# Substitutions in a minibinder against TsaE

The target is the tRNA threonylcarbamoyladenosine biosynthesis protein TsaE from Candidatus Omnitrophota.

Target sequence: MTVKTFSIDETIRVGERLASLLNKGDIIALIGDLGAGKTIFVKGLAKGLGIIEYNYVNSPTFTIIKEYNARFPLYHFDVYRLDEHSFLDTIDYKKYFYSDGITVIEWADKIKDILPEKYLEIRIENIKENERKIDFLGHGKRYMDLVKNGQWAL

Starting binder sequence: SKVYRLIPRRLEAGEPAAPGEPSLSMTFNIPADLPPTEEEKASMRAQVEQLRELHGDELVVVDETNGDDPTIITVDEFLAFIDSL

Every structure and binding outcome described here is a computed prediction, not a measurement.

## Serine 25 to proline, leucine 54 to asparagine

The binder's Ser25, in strand 2, pairs its backbone with target Glu67, while its Leu54, in helix 2, rests against target Glu53 and Tyr56. With proline and asparagine in their places, predicted affinity is severely compromised.

No reliable complex emerges. Proline has no amide hydrogen and could break the strand pairing, though the loss of leucine may also matter.

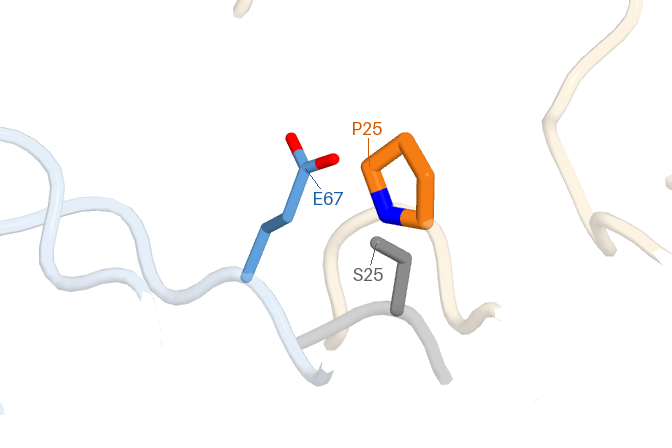
Serine 25 to proline beside target Glu67, with the old side chain gray, the new one orange and the target blue. Each close-up shows one of several predicted models, with close polar atoms joined by dashes; the text follows the consensus of the predictions, so the two can differ.

## Phenylalanine 28 to tyrosine, glutamate 40 to arginine

Binder Phe28, in strand 2, touches target Phe62 and Thr63. Binder Glu40, in helix 2, contacts target Thr61 and Phe62 and forms a salt bridge with Arg81. With both substitutions engineered in, the target is expected to find this a far looser partner.

The binder cannot be placed with confidence. Arginine would bring a positive charge near target Arg81, so repulsion is plausible.

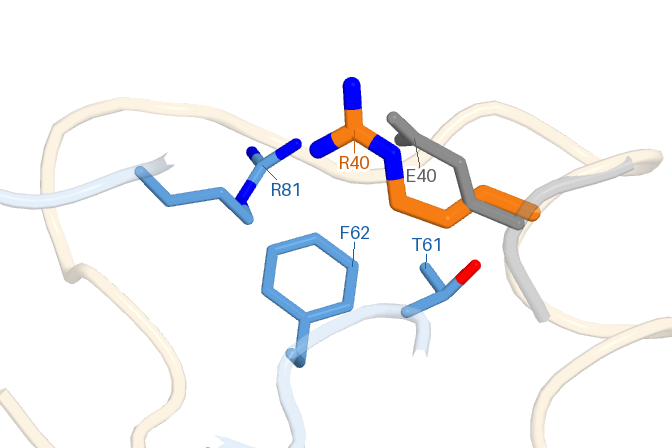
Glutamate 40 to arginine, overlaid on the earlier pose, with target Thr61, Phe62 and Arg81.

## Phenylalanine 28 to tyrosine alone

This substitution adds a hydroxyl to the binder ring that meets target Phe62 and Thr63. It yields a binder predicted to be about equivalent to the starting design, which remains the best so far.

Tyrosine keeps both contacts, which points to arginine 40 as the likely problem in the previous pair.

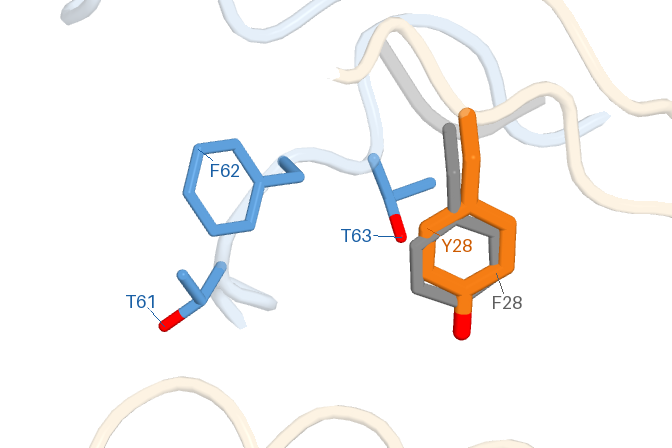
Phenylalanine 28 to tyrosine, with target Thr61, Phe62 and Thr63.

## Serine 25 to tyrosine, leucine 54 to valine

Binder Ser25, paired with target Glu67, becomes bulkier, while binder Leu54, against target Glu53 and Tyr56, becomes shorter. The computed binding outlook is strongly negative.

There is no dependable pose to inspect. Tyrosine may crowd the strand pairing, or valine may suit the helix poorly, and this design cannot separate the two.

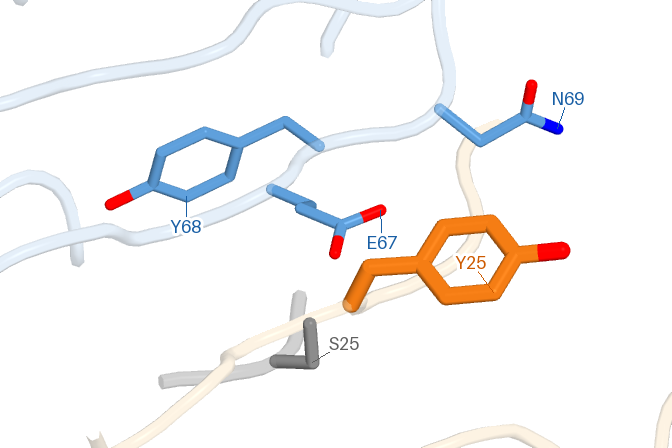
Serine 25 to tyrosine, with target Glu67, Tyr68 and Asn69.

## Glutamine 47 to aspartate

Binder Gln47, in helix 2, lies against target Pro60 and hydrogen-bonds to Thr63. If aspartate is introduced, the predicted verdict for binding is essentially no change.

Aspartate keeps the hydrogen bond and gains a salt bridge to target Lys66, but the Pro60 contact goes, and binder Phe28 leaves target Phe62. Gains and losses may cancel, and the substitution is not kept.

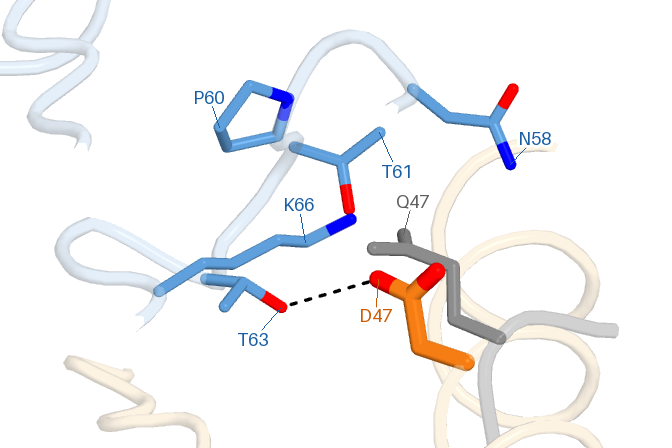
Glutamine 47 to aspartate, with target Pro60, Thr63 and Lys66.

## Leucine 24 to tryptophan, glutamate 53 to phenylalanine

The binder's loop residue Leu24 nestles against target Glu53, Lys66 and Tyr68, and its backbone bonds to that glutamate. The binder's own Glu53, in helix 2, only grazes target Tyr56. In the model, this variant behaves as a badly compromised binder.

No convincing arrangement is found. Tryptophan may be too large for the leucine's site, although the phenylalanine could contribute.

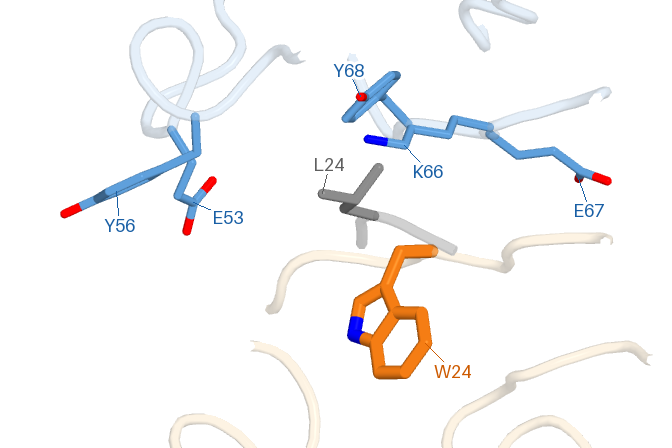
Leucine 24 to tryptophan, with target Glu53, Lys66 and Tyr68.

## Glutamate 40 to leucine, glutamine 47 to leucine

Two polar residues on the binder's helix become hydrophobic: Glu40, which pairs with target Arg81, and Gln47, which bonds to target Thr63. Predicted affinity is compromised.

The pose is uncertain. Leucine's side chain can make neither polar interaction, so either substitution could be responsible.

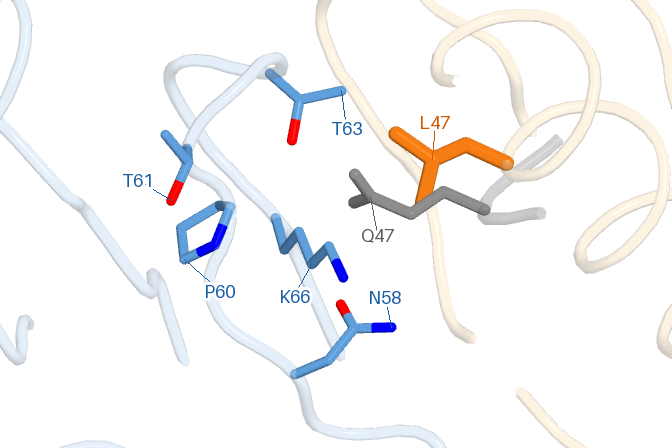
Glutamine 47 to leucine, with target Pro60, Thr63 and Lys66.

## Asparagine 29 to glycine

Binder Asn29, in strand 2, pairs its backbone with target Phe62, contacts Ile64 and Thr90, and hydrogen-bonds to Thr90. With glycine engineered in, the target is predicted to find the binder a tighter partner, and this becomes the best design so far.

Glycine keeps only the backbone bond. Binder Val3 now reaches target Thr90, while binder Phe28 and Pro31 lose target Phe62. These contacts do not readily explain the gain.

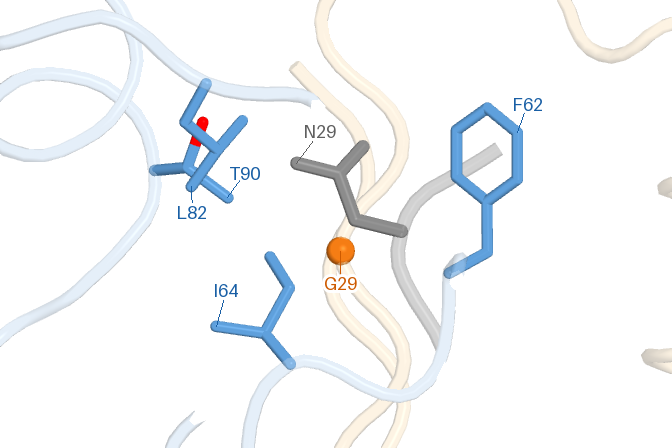
Asparagine 29 to glycine, with target Phe62, Ile64 and Thr90.

## Glutamate 40 to alanine, glutamine 47 to tyrosine

In the glycine-bearing binder, Glu40 meets target Thr61, Phe62 and Arg81, while Gln47 touches target Pro60 and bonds to Thr63 and Lys66. Applying both substitutions yields a looser predicted binder.

Alanine retains only target Phe62. Tyrosine bonds to the backbone of target Ser59 and leans on Ile64 and Lys66. The lost salt bridge may outweigh these new contacts, but neither substitution is tested alone.

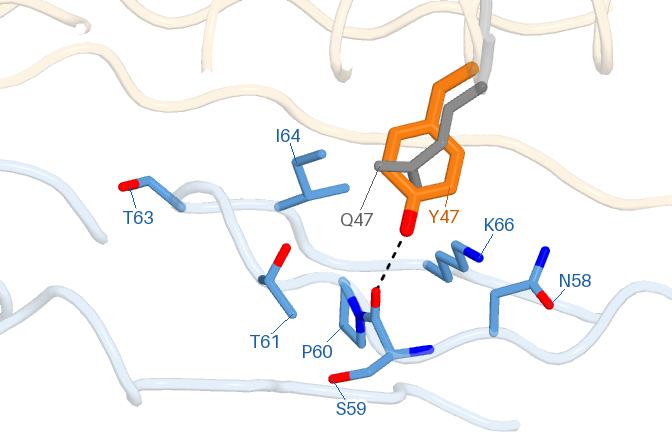
Glutamine 47 to tyrosine, with target Ser59, Ile64 and Lys66.

## Glutamine 47 to histidine

Here only binder Gln47 changes, at its site beside target Pro60, Thr63 and Lys66. The computed binding outlook is positive, and histidine joins Gly29 in the best design so far.

Histidine hydrogen-bonds to target Asn58 and Lys66 and sits against Asn58 and Pro60. Its compact ring probably suits this partly polar site by offering both packing surface and hydrogen bonding.

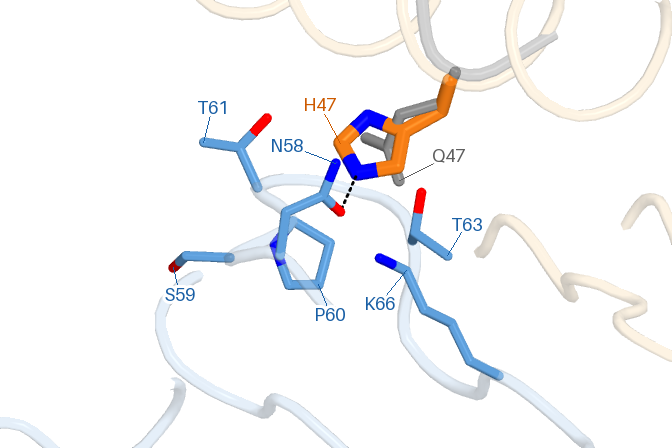
Glutamine 47 to histidine, with target Asn58, Pro60 and Lys66.

## Glutamate 40 to methionine

Binder Glu40 still contacts target Thr61 and Phe62 and pairs with Arg81. If methionine is introduced, the modelled verdict for binding is impairment.

Methionine touches target Phe62 and Arg81 but cannot form the salt bridge. Backbone bonds from binder Thr27 and Gly29 to target Ile64 and Phe62 also disappear. This single substitution suggests that hydrophobic contact cannot replace the negative charge.

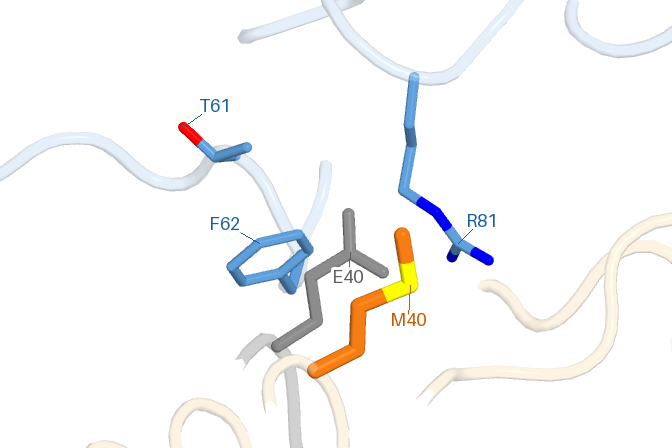
Glutamate 40 to methionine, with target Thr61, Phe62 and Arg81.

## Serine 1 to threonine, glutamate 40 to glutamine

The binder's terminal Ser1 hydrogen-bonds to target Thr90, and its Glu40 bridges to target Arg81. The variant behaves computationally as a much weaker binder.

Threonine only brushes target Thr90. Glutamine keeps target Thr61 and Phe62 but loses Arg81, as does the backbone of binder Pro35. Since glutamine is nearly glutamate's shape, charge again seems important, though threonine may share the blame.

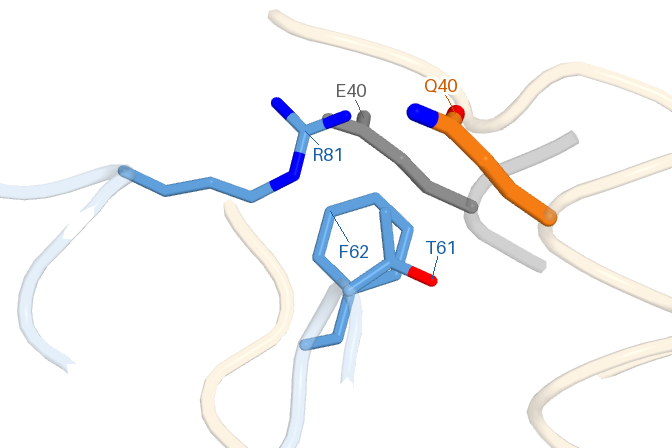
Glutamate 40 to glutamine, with target Thr61, Phe62 and Arg81.

## Proline 22 to isoleucine

Binder Pro22, in the loop before strand 2, rests on target Glu53. With isoleucine, predicted affinity is reduced.

That contact survives, but binder Leu24 stops packing against the same glutamate, and the strand trades its backbone bonds to target Ile64 and Phe62 for one to Thr63. Proline's rigidity may help position the residues that follow it.

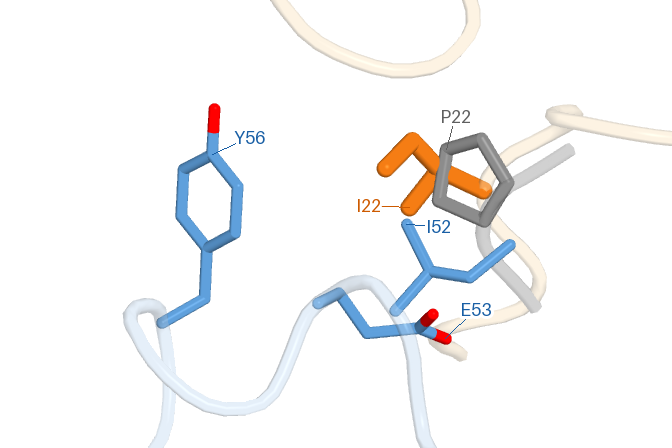
Proline 22 to isoleucine, with target Ile52, Glu53 and Tyr56.

## Leucine 34 to phenylalanine

The binder's loop residue Leu34 lightly touches target Phe62 and Arg81. If phenylalanine is engineered in, the target is expected to find it a looser partner.

The ring merely skims target Phe62 and Ser86, while binder Ser1, Thr27 and Gly29 lose hydrogen bonds to the target. The extra bulk may displace the strand without adding useful packing.

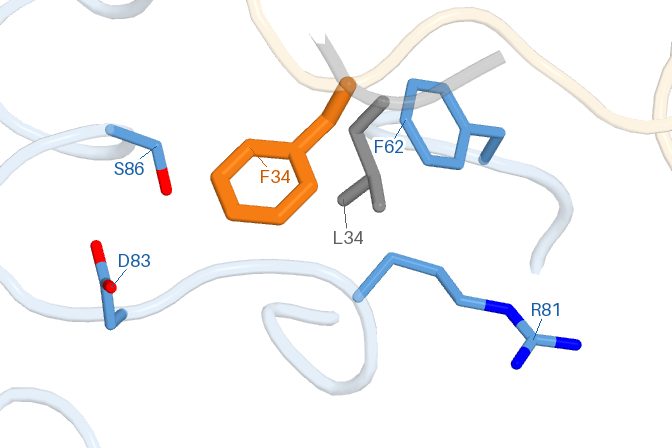
Leucine 34 to phenylalanine, with target Phe62, Arg81 and Ser86.

## Isoleucine 30 to serine

Binder Ile30, in strand 2, has only marginal contact with target Phe62 and Thr90. Serine yields a binder computed to be comparable to the best design so far, and is not carried forward.

Serine grazes target Thr90. The binder's preceding loop gains backbone bonds to target Ile52 and Asn69, perhaps offsetting losses that include a salt bridge from binder Arg5 to target Glu67.

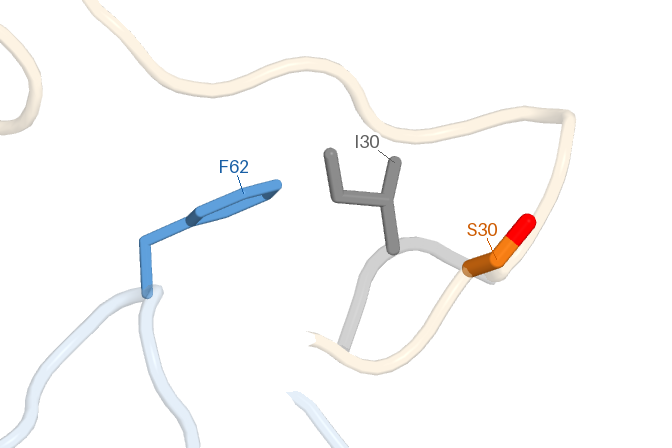
Isoleucine 30 to serine, with target Phe62.

## Glycine 29 to asparagine, isoleucine 73 to valine

Binder Gly29, backbone-paired with target Phe62, returns to asparagine. Binder Ile73, in strand 4, has no persistent target contact. The predicted binding outlook is positive, and both substitutions join His47 in the best design so far.

Asparagine now hydrogen-bonds to target Thr63 through both backbone and side chain, and touches Ile91. Binder Met26 and Phe28 gain contact with target Ile64, while valine still makes no steady contact. The strand appears to settle differently. Because glycine was favored earlier, asparagine's value may depend on His47 or Val73, but neither substitution can be credited alone.

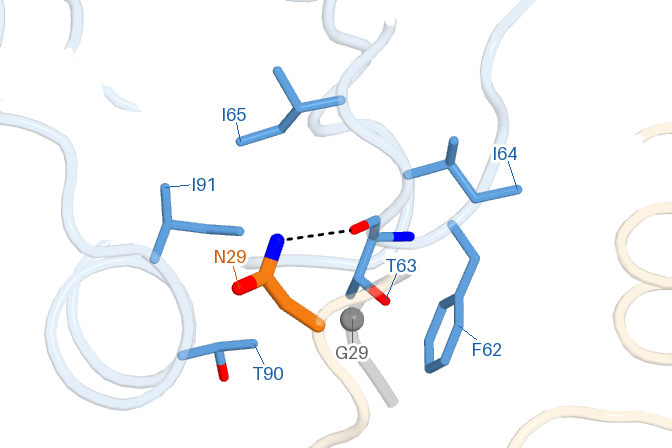
Glycine 29 to asparagine, with target Phe62, Thr63, Ile64 and Ile91.

## Glutamate 21 to leucine, phenylalanine 28 to aspartate

The binder's loop residue Glu21 scarcely reaches target Ile52, while its Phe28 now lies against target Ile64. If both substitutions are introduced, the predicted verdict is severe impairment.

No trustworthy pose results. Placing a charge against hydrophobic Ile64 is probably costly, though the loop substitution cannot be cleared.

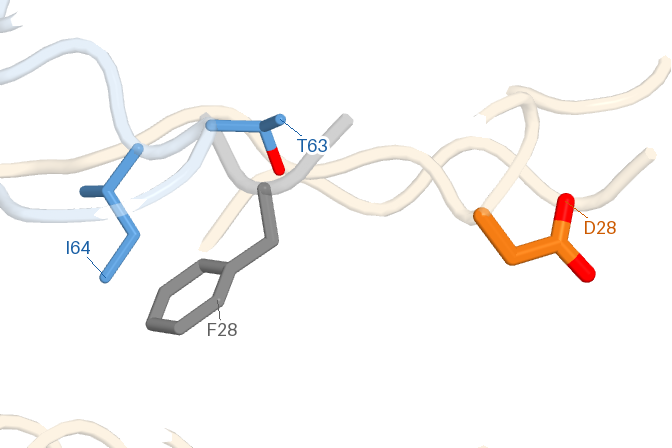
Phenylalanine 28 to aspartate, overlaid on the earlier pose, with target Thr63 and Ile64.

## Leucine 24 to arginine, leucine 34 to methionine

Binder Leu24 sits among target Glu53, Lys66 and Tyr68, and binder Leu34 now presses against target Phe62 and Arg81. This variant is modelled as a greatly compromised binder.

Its placement is unresolved. Arginine may fit poorly beside the positive target Lys66, and methionine's share in the loss is unknown.

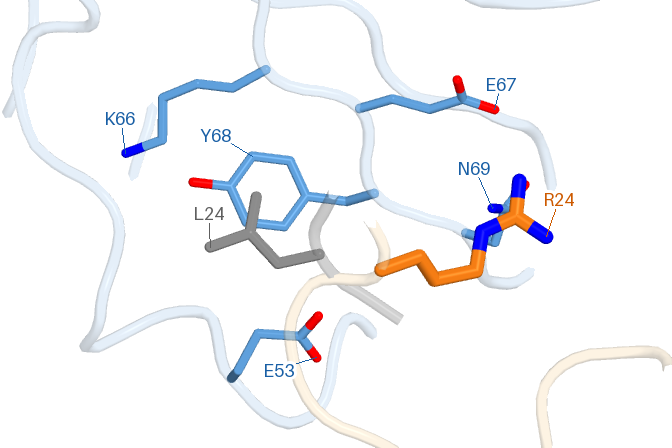
Leucine 24 to arginine, overlaid on the earlier pose, with target Glu53, Lys66 and Tyr68.

## Proline 22 to asparagine

Binder Pro22, still against target Glu53, gives way to a more flexible, polar residue. Predicted affinity falls sharply.

As with isoleucine, the direct contact persists while binder Leu24 loses its packing against target Glu53. That small change hardly explains so large a drop, but both results fit a role for proline in shaping the loop.

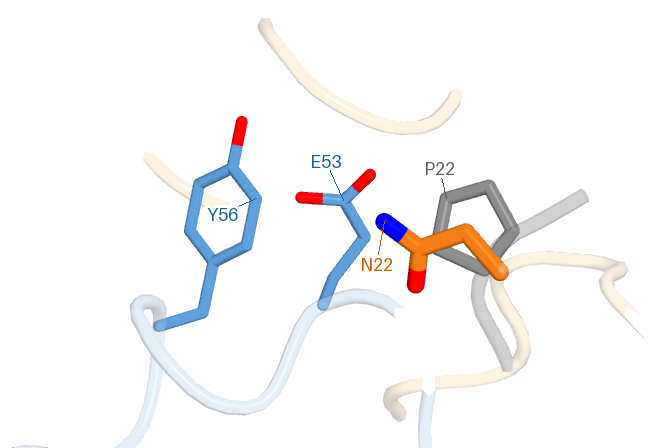
Proline 22 to asparagine, with target Glu53 and Tyr56.

## The resulting design and what TsaE wants

The best design overall carries glutamine 47 to histidine and isoleucine 73 to valine, with Asn29 restored. Its interface is confidently modelled, and it is predicted to bind far better than the start.

Final binder sequence: SKVYRLIPRRLEAGEPAAPGEPSLSMTFNIPADLPPTEEEKASMRAHVEQLRELHGDELVVVDETNGDDPTIVTVDEFLAFIDSL

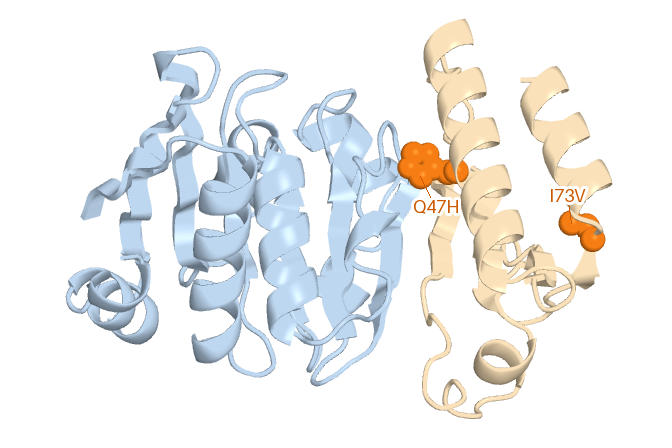
The final complex, with the target pale blue, the binder pale orange and side chains that differ from the start as orange spheres.

The predictions favor a binder strand whose Ser25, Thr27 and Asn29 pair with the backbone of target Glu67, Ile65 and Thr63. Hydrophobic binder residues Met26 and Phe28 cover target Ile64, and tyrosine is tolerated at position 28 in the starting design. Leading into the strand, the preference is for rigid Pro22 and medium-sized, hydrophobic Leu24 against target Glu53. The choice between glycine and asparagine at binder position 29 appears to depend on the surrounding sequence.

On the binder's helix, the predictions favor negatively charged Glu40 facing target Arg81, and His47, a ring that can both pack and hydrogen-bond, near target Asn58 and Lys66. Binder Pro31, Leu34, Pro36 and Met44 supply a hydrophobic surface for target Phe62.

Single substitutions argue against replacing the binder's Pro22, removing the charge at position 40 or putting phenylalanine at 34. Paired substitutions warn, less conclusively, against tryptophan or arginine at 24, proline or tyrosine at 25, aspartate at 28 and giving up leucine at 54.